Our target was an EthD domain-containing protein from Pseudomonadota, possibly a single domain of a longer chain.

Here is its sequence: MYMVAFCYPNGEARKFDYEHLVNRHLPLGVGLTHKHLEIKPLKIVAYFPVHGPNNKEDSSPYSAITNVYFEKKEEAEKFLGLFDVEEAARLLSEDFPNYTPGPPSVLMARVTEITDMDALVDQFVQTQ

And here is the 86-residue minibinder we started from: QEEDESRRRFRRRVMKLVLLFLESFLRAYWREMKERGENTDEIDELMREAKEVAKALKRGDEGAEERLEELNYKVMRFIAEYDARQ

Backbone model:
Amino acid sequence: MYMVAFCYPNGEARKFDYEHLVNRHLPLGVGLTHKHLEIKPLKIVAYFPVHGPNNKEDSSPYSAITNVYFEKKEEAEKFLGLFDVEEAARLLSEDFPNYTPGPPSVLMARVTEITDMDALVDQFVQTQ
Amino acid sequence: QEEDESRRRFRRRVMKLVLLFLESFLRAYWREMKERGENTDEIDELMREAKEVAKALKRGDEGAEERLEELNYKVMRFIAEYDARQ
Repeated sequence: MYMVAFCYPNGEARKFDYEHLVNRHLPLGVGLTHKHLEIKPLKIVAYFPVHGPNNKEDSSPYSAITNVYFEKKEEAEKFLGLFDVEEAARLLSEDFPNYTPGPPSVLMARVTEITDMDALVDQFVQTQ
Repeated sequence: QEEDESRRRFRRRVMKLVLLFLESFLRAYWREMKERGENTDEIDELMREAKEVAKALKRGDEGAEERLEELNYKVMRFIAEYDARQ
């Protein structure tokens, strides 16, 4: 499993618009991805920091993080090519000022999910 | 070789995305400034710089990424200063 992360900056006067991201921008992005690339993300997880380091709300380095997940590396790479499609680049870029104070930092990562906590507890118990 | 080409494509696509962000912000602020009858000389110059950075990125010019980083700083500073006056 692979993911592409969009890490949006903090703004001084302009704040990140979480409602617009979730209700407007993400449907636009997923719709254009499906239309032009014939792929859909497995899931999208959006993080909206509530506390920064030491319980300070505005001390997070990012105002929002959007993680977009794919089964295969090829799909994640194809997804980044969406901005080479004229319609998608135009429609997506026209919406950017509506929700973010600036451009994101972007990364791609291989993802390992760890979901069986009982197995980890059992492994610890066995070493005691 | 394949891994190196993959990394180059990733960086190129991210730089294009960042440039799309900057151009979109410049256009939105330019429209607002025009509607208010404000002087646009500074933002006009930033928009010209964005076009030159786009050409440099497309050609693969040495230093194009550094120019994009400088443009990003200038655009974000311009926006912050403009918003502070509102």

The site on the target combined helical residues such as L80, F83 and F96, strand residues such as F6 and V106, and a proline-rich loop from T100 to P104. The binder met it mainly through helix 1. Every structure and binding outcome you will meet here was predicted, not measured. Each candidate was built on the best design so far, the incumbent, and compared with it.

## Candidate 1: S6W

We began in helix 1, where the binder's S6 hydrogen-bonded to the target's E77. Judged against the incumbent, the S6W variant's predicted hold was neither firmer nor looser. Tryptophan traded that bond for contact with the target's K73 and M108, perhaps an even exchange. As with any tie, the incumbent stayed.

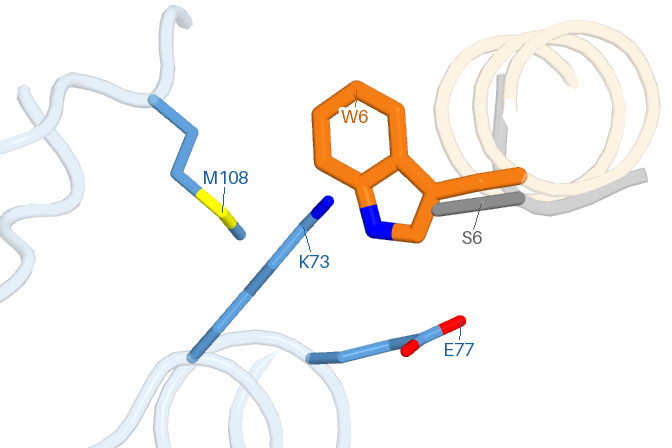
S6W, with the old side chain gray, the new one orange, and target residues K73, E77 and M108 blue. In every panel, a dashed line is a polar contact in that particular model; some don't hold up in repeat predictions, and the text doesn't count them.

## Candidate 2: S24N

The binder's S24 lay against the target's S93 and P97, hydrogen-bonding to the S93 backbone. The S24N mutant was expected to bind less avidly. Asparagine kept both neighbours and still bonded to S93, so its extra bulk may have been the problem.

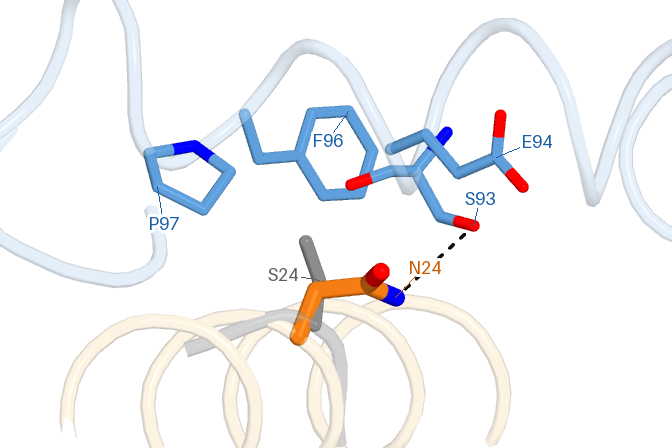
S24N beside target residues S93, E94, F96 and P97.

## Candidate 3: L17F

The binder's L17 nestled among the target's aromatic F6, F83 and F96. With L17F, the modelled grip was worse. Phenylalanine also reached the target's P104 and V106, but the binder's F21 lost target Y8 and picked up G102. The larger ring may have crowded its neighbour.

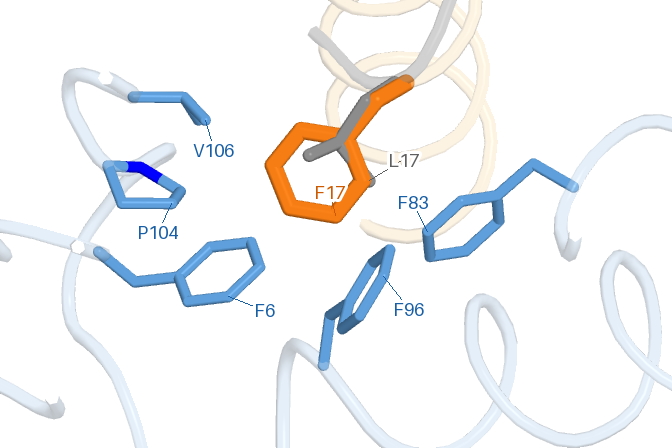
L17F among target residues F6, F83, F96, P104 and V106.

## Candidate 4: F10Y/L20Y/F21L

Now for several replacements together. The binder's F10 covered target L80 and V106 through M108, its L20 touched target F83, and its F21 met target Y8, F96, T100, P103 and P104. Introducing F10Y/L20Y/F21L gave us a large decline in predicted binding.

Y10 bonded to the target's M108 backbone but lost V106 and L107, Y20 added target A89, and L21 kept only target F96 and P104. Polar links to the target's E77, F83 and D84 also vanished. Thinner hydrophobic packing was a plausible cause, though no single replacement could be blamed.

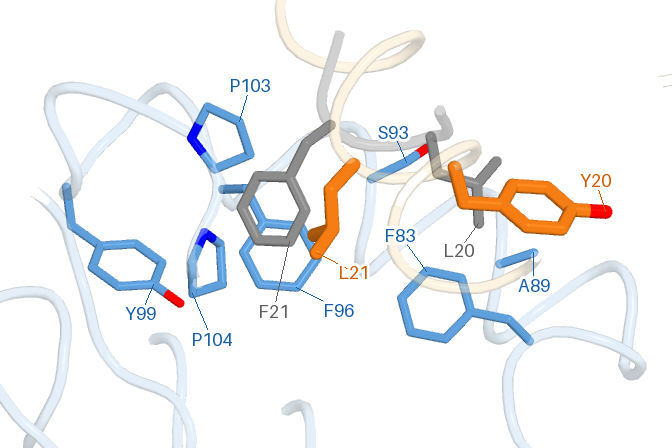
F21L and L20Y with target residues including F83, A89, F96 and P104.

## Candidate 5: F25Y

The binder's F25 rested on the target's F96, P97 and T100 through G102. Swapped into the incumbent, F25Y impaired predicted binding. Tyrosine hydrogen-bonded to the target's backbone at T100 and G102 but let go of F96. Burying a hydroxyl means stripping away its water, and the new bonds may not have repaid that cost.

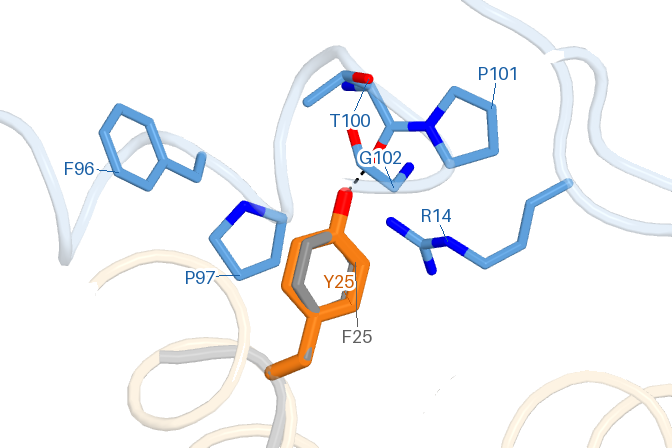
F25Y against target residues F96, P97 and T100 through G102.

## Candidate 6: M76F

Over in helix 3, the binder's M76 leaned on the target's G102 and P103. The M76F variant's computed hold was looser than the incumbent's. The ring touched target P9 and G102, while target P103 lost contact with both this position and the binder's L22. Flexible methionine probably followed the loop better.

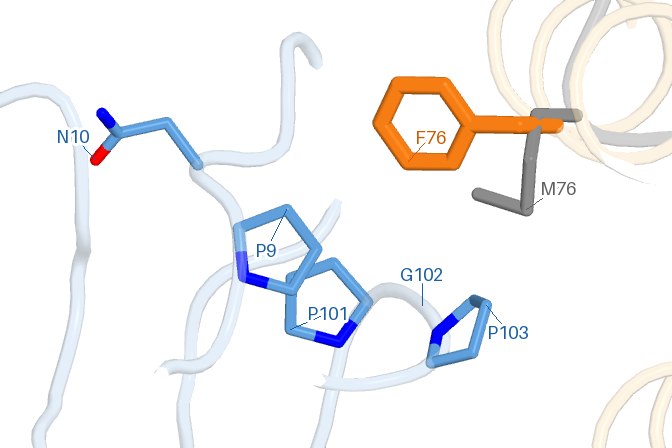
M76F near target residues P9, G102 and P103.

## Candidate 7: F21H

Back in helix 1, the binder's F21 spanned the target's Y8, F96, T100, P103 and P104. The F21H mutant was predicted to bind more avidly, and it became the incumbent. Histidine retained only target F96, P103 and P104, so the contacts alone did not explain the gain. Perhaps a smaller, more polar ring suited the edge of the loop.

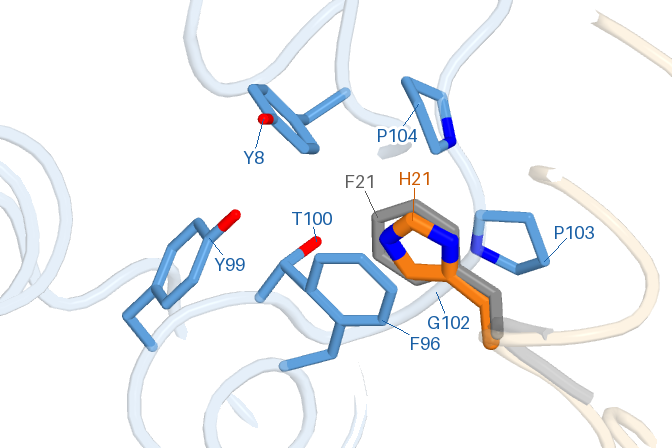
F21H with target residues including Y8, F96, T100, P103 and P104.

## Candidate 8: L17I

The binder's L17, you will recall, touched the target's F6, F83 and F96. With L17I, the modelled grip was about the same. Isoleucine kept only target F83. Taken with L17F, this suggested that a modest aliphatic shape mattered more here than reaching every neighbour.

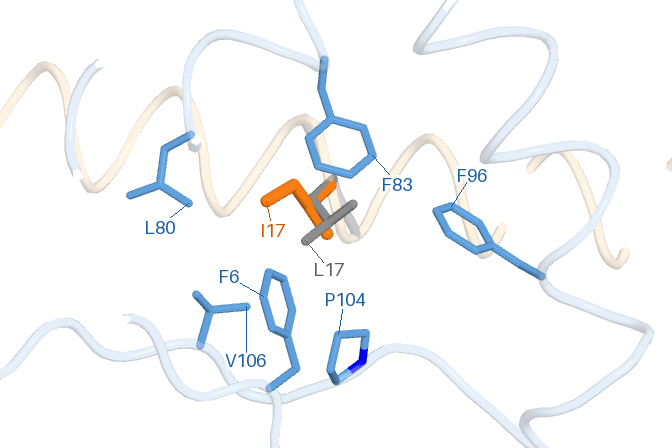
L17I among target residues including F6, F83 and F96.

## Candidate 9: R13H

The binder's R13 bonded to the target's E77 backbone, lay along L80 and G81, and formed a salt bridge with D84. Introducing R13H brought no shift in predicted binding. Histidine kept the packing without the polar links, and the binder's L20 gained target A89. Those links may have been worth little in competition with water.

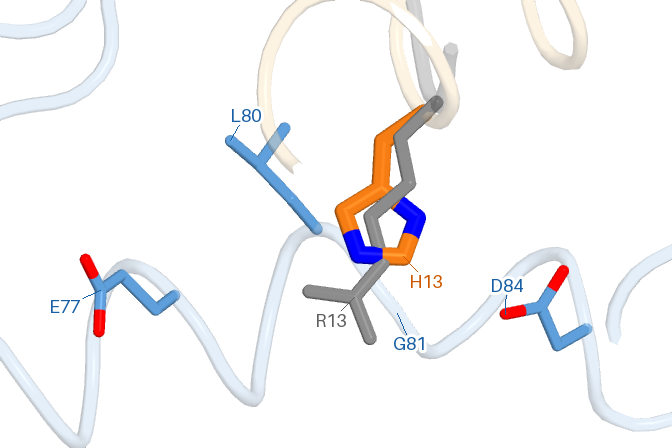
R13H beside target residues E77, L80, G81 and D84.

## Candidate 10: S24E

We returned to the binder's S24, close against the target's S93 and P97. Placed in the incumbent, S24E weakened computed binding. Glutamate lost the bond to the target's S93 backbone and came up against E94. Like charges may have repelled, although size would account for both this result and S24N.

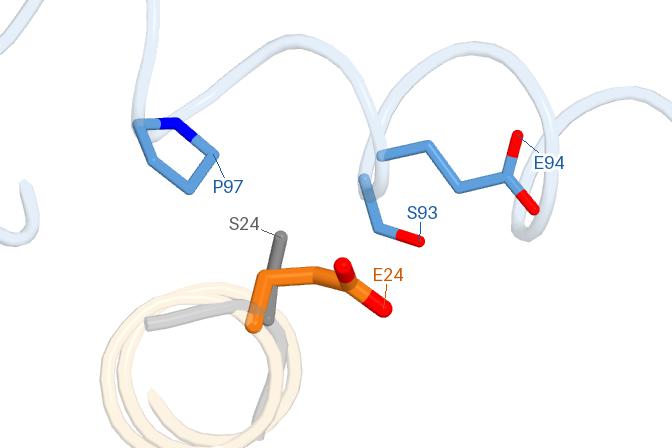
S24E beside target residues S93, E94 and P97.

## Candidate 11: D83E

In helix 3, the binder's D83 touched the target's R14. Against the incumbent, the D83E variant's predicted hold was no firmer and no looser. Glutamate also reached target A13, and the binder's F25 gained target P103. Keeping the same charge at the periphery presumably changed little.

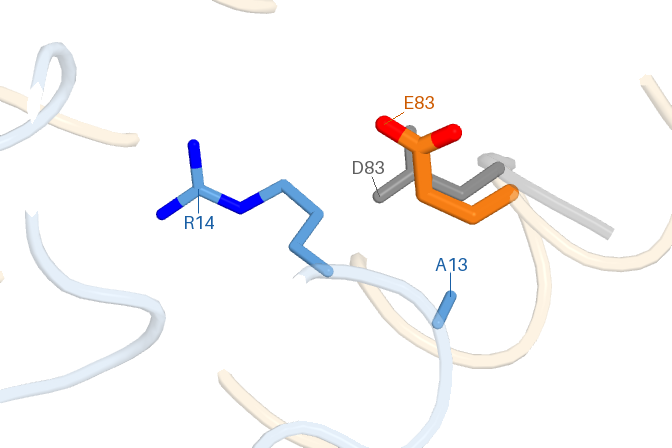
D83E with target residues A13 and R14.

## Candidate 12: N72H

On the same helix, the binder's N72 only grazed the target's P103. The N72H mutant was expected to bind just as the incumbent did. Histidine settled against that proline, which other binder residues already covered, so there may have been little to gain.

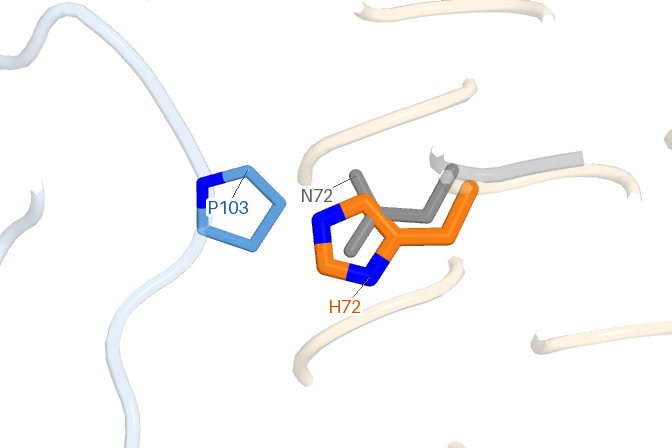
N72H next to target residue P103.

## Candidate 13: V18T

The binder's V18 met the target's P103 from helix 1. With V18T, the computed grip was essentially unchanged. Threonine preserved the contact, probably because it shares valine's size and branched shape.

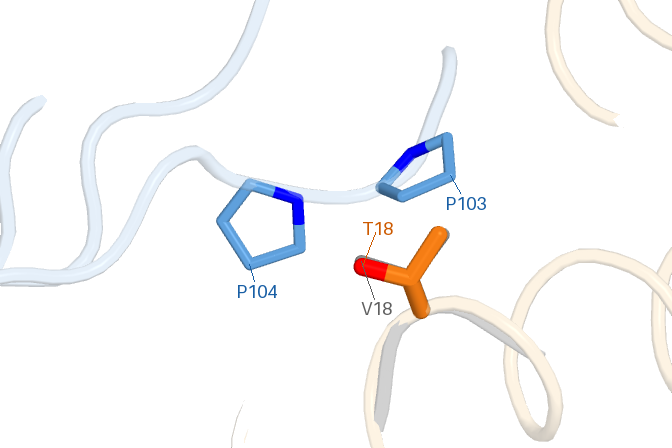
V18T beside target residues P103 and P104.

## Candidate 14: R9Y/A28G/A80M

The binder's R9 brushed target E77, its A28 sat on target P97, and its A80, in helix 3, skimmed target E12. Introducing R9Y/A28G/A80M produced a decline in predicted binding.

Y9 bonded to the target's backbone at E77 and G81, and M80 engaged target E12. However, G28 lost steady contact, and the binder's R13 lost its links to target E77 and G81. Tyrosine may have displaced that arginine, or glycine loosened the helix; we could not separate the effects.

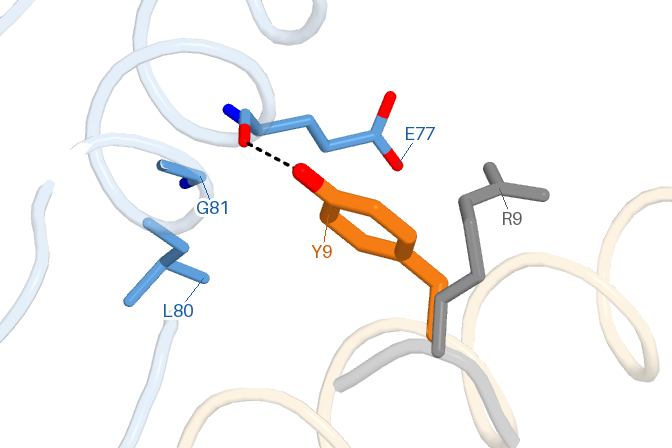
R9Y near target residues E77, L80 and G81.

## Candidate 15: R9G/V18F/M76N

Here the binder's R9 scarcely reached target E77, its V18 touched target P103, and its M76 touched target G102. Swapped in together, R9G/V18F/M76N impaired modelled binding. F18 still met target P103, but G9 and N76 had no lasting partners. Lost methionine packing, a bulky ring or a floppier helix could each have contributed.

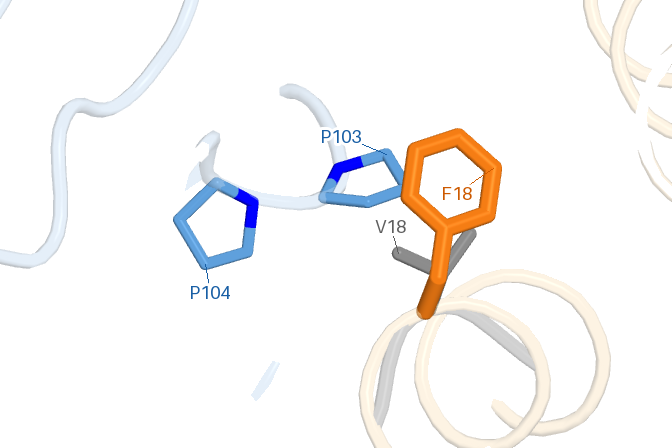
V18F beside target residues P103 and P104.

## Candidate 16: F10W

The binder's F10 lay across the target's L80, V106, L107 and M108. The F10W variant's predicted hold was neither tighter nor looser than the incumbent's. Tryptophan kept all of these and added target V4 and E77. This patch apparently had room for a larger ring without rewarding it.

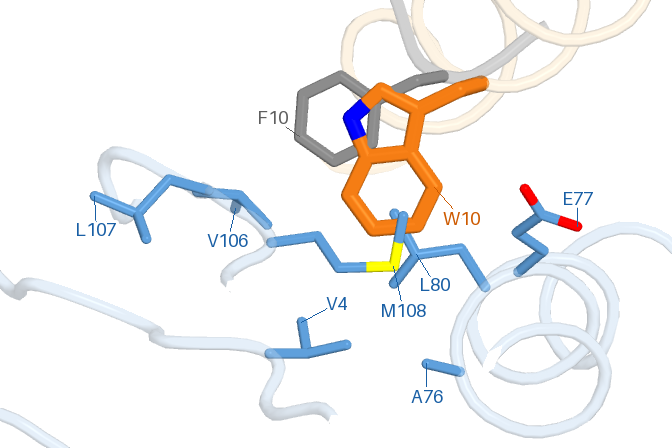
F10W with target residues including V4, E77, L80 and V106 through M108.

## Candidate 17: E45A

The binder's E45, in helix 2, had no consistent contact with the target. The E45A mutant was expected to bind much as the incumbent did. Alanine found no partner either, presumably because the position lay away from the interface.

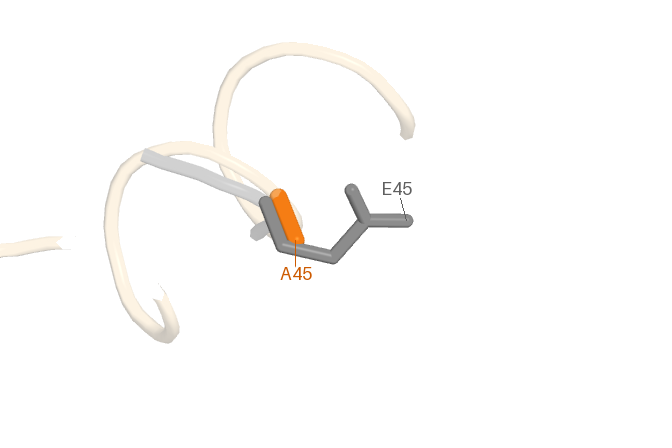
E45A, with no target residue close enough to be drawn.

## Candidate 18: R13H/S24G/E35A

The binder's R13 engaged target E77, L80, G81 and D84, its S24 met target S93 and P97, and its E35, farther along helix 1, had no regular partner. With R13H/S24G/E35A, the predicted grip was better, and this candidate became the incumbent.

H13 bonded to the target's L80 backbone, while A35 stayed out of contact. The target's S93 now hydrogen-bonded to the binder's R27 and to its backbone at L20 and G24. The binder's L20 also gained target A89, though its K16 lost polar links to target F83 and D84.

Glycine may have let the helix sit closer, which would fit the setbacks with larger residues at 24. R13H alone had been neutral, but S24G was never isolated, so the credit belonged to the combination.

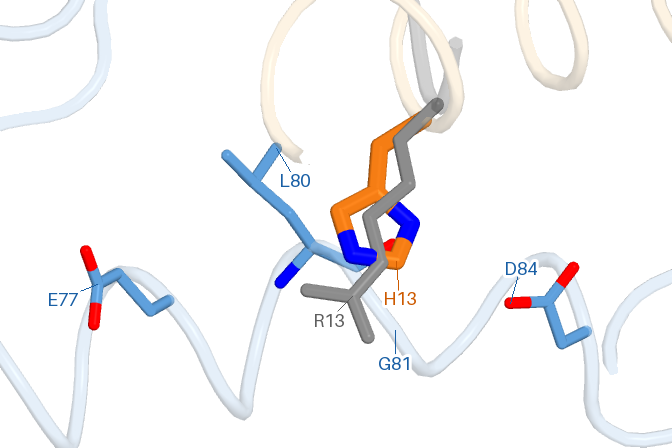
R13H with target residues E77, L80, G81 and D84.

## The resulting design

That candidate was the best overall, carrying R13H/F21H/S24G/E35A. Its predicted binding was far better than the starting design's, and its interface was modelled with confidence.

Here is its sequence: QEEDESRRRFRRHVMKLVLLHLEGFLRAYWREMKARGENTDEIDELMREAKEVAKALKRGDEGAEERLEELNYKVMRFIAEYDARQ

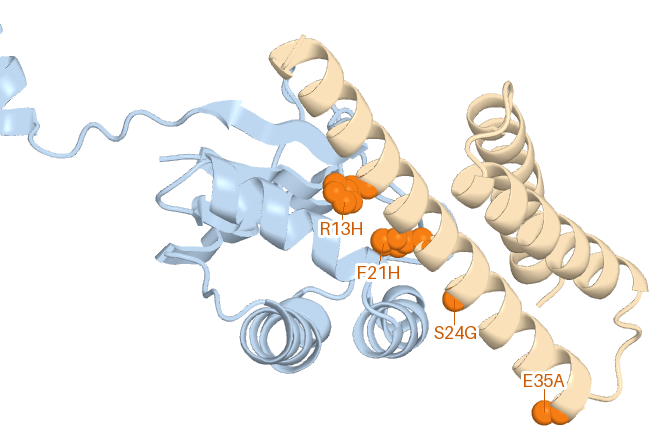
The final complex, with the target pale blue, the binder pale orange and side chains changed from the start as orange spheres.

So what did this target want? The predictions favored a helix with a largely hydrophobic face, carried by binder positions 10, 17, 20, 21 and 25. That meant phenylalanine or tryptophan at 10, leucine or isoleucine at 17, histidine over phenylalanine at 21, and phenylalanine over tyrosine at 25, with leucine retained at 20. Against the target's proline-rich loop, they accepted valine or threonine at binder position 18 and favored methionine at 76. Facing the target's S93, they favored a very small residue at 24: serine or, in the best combination, glycine.

They argued against asparagine or glutamate at binder position 24, phenylalanine at 17 or 76, and the combined F10Y/L20Y/F21L replacement. Added contacts at the rim generally earned little on their own. In these models, how well a side chain fitted seemed to matter more than how much it touched.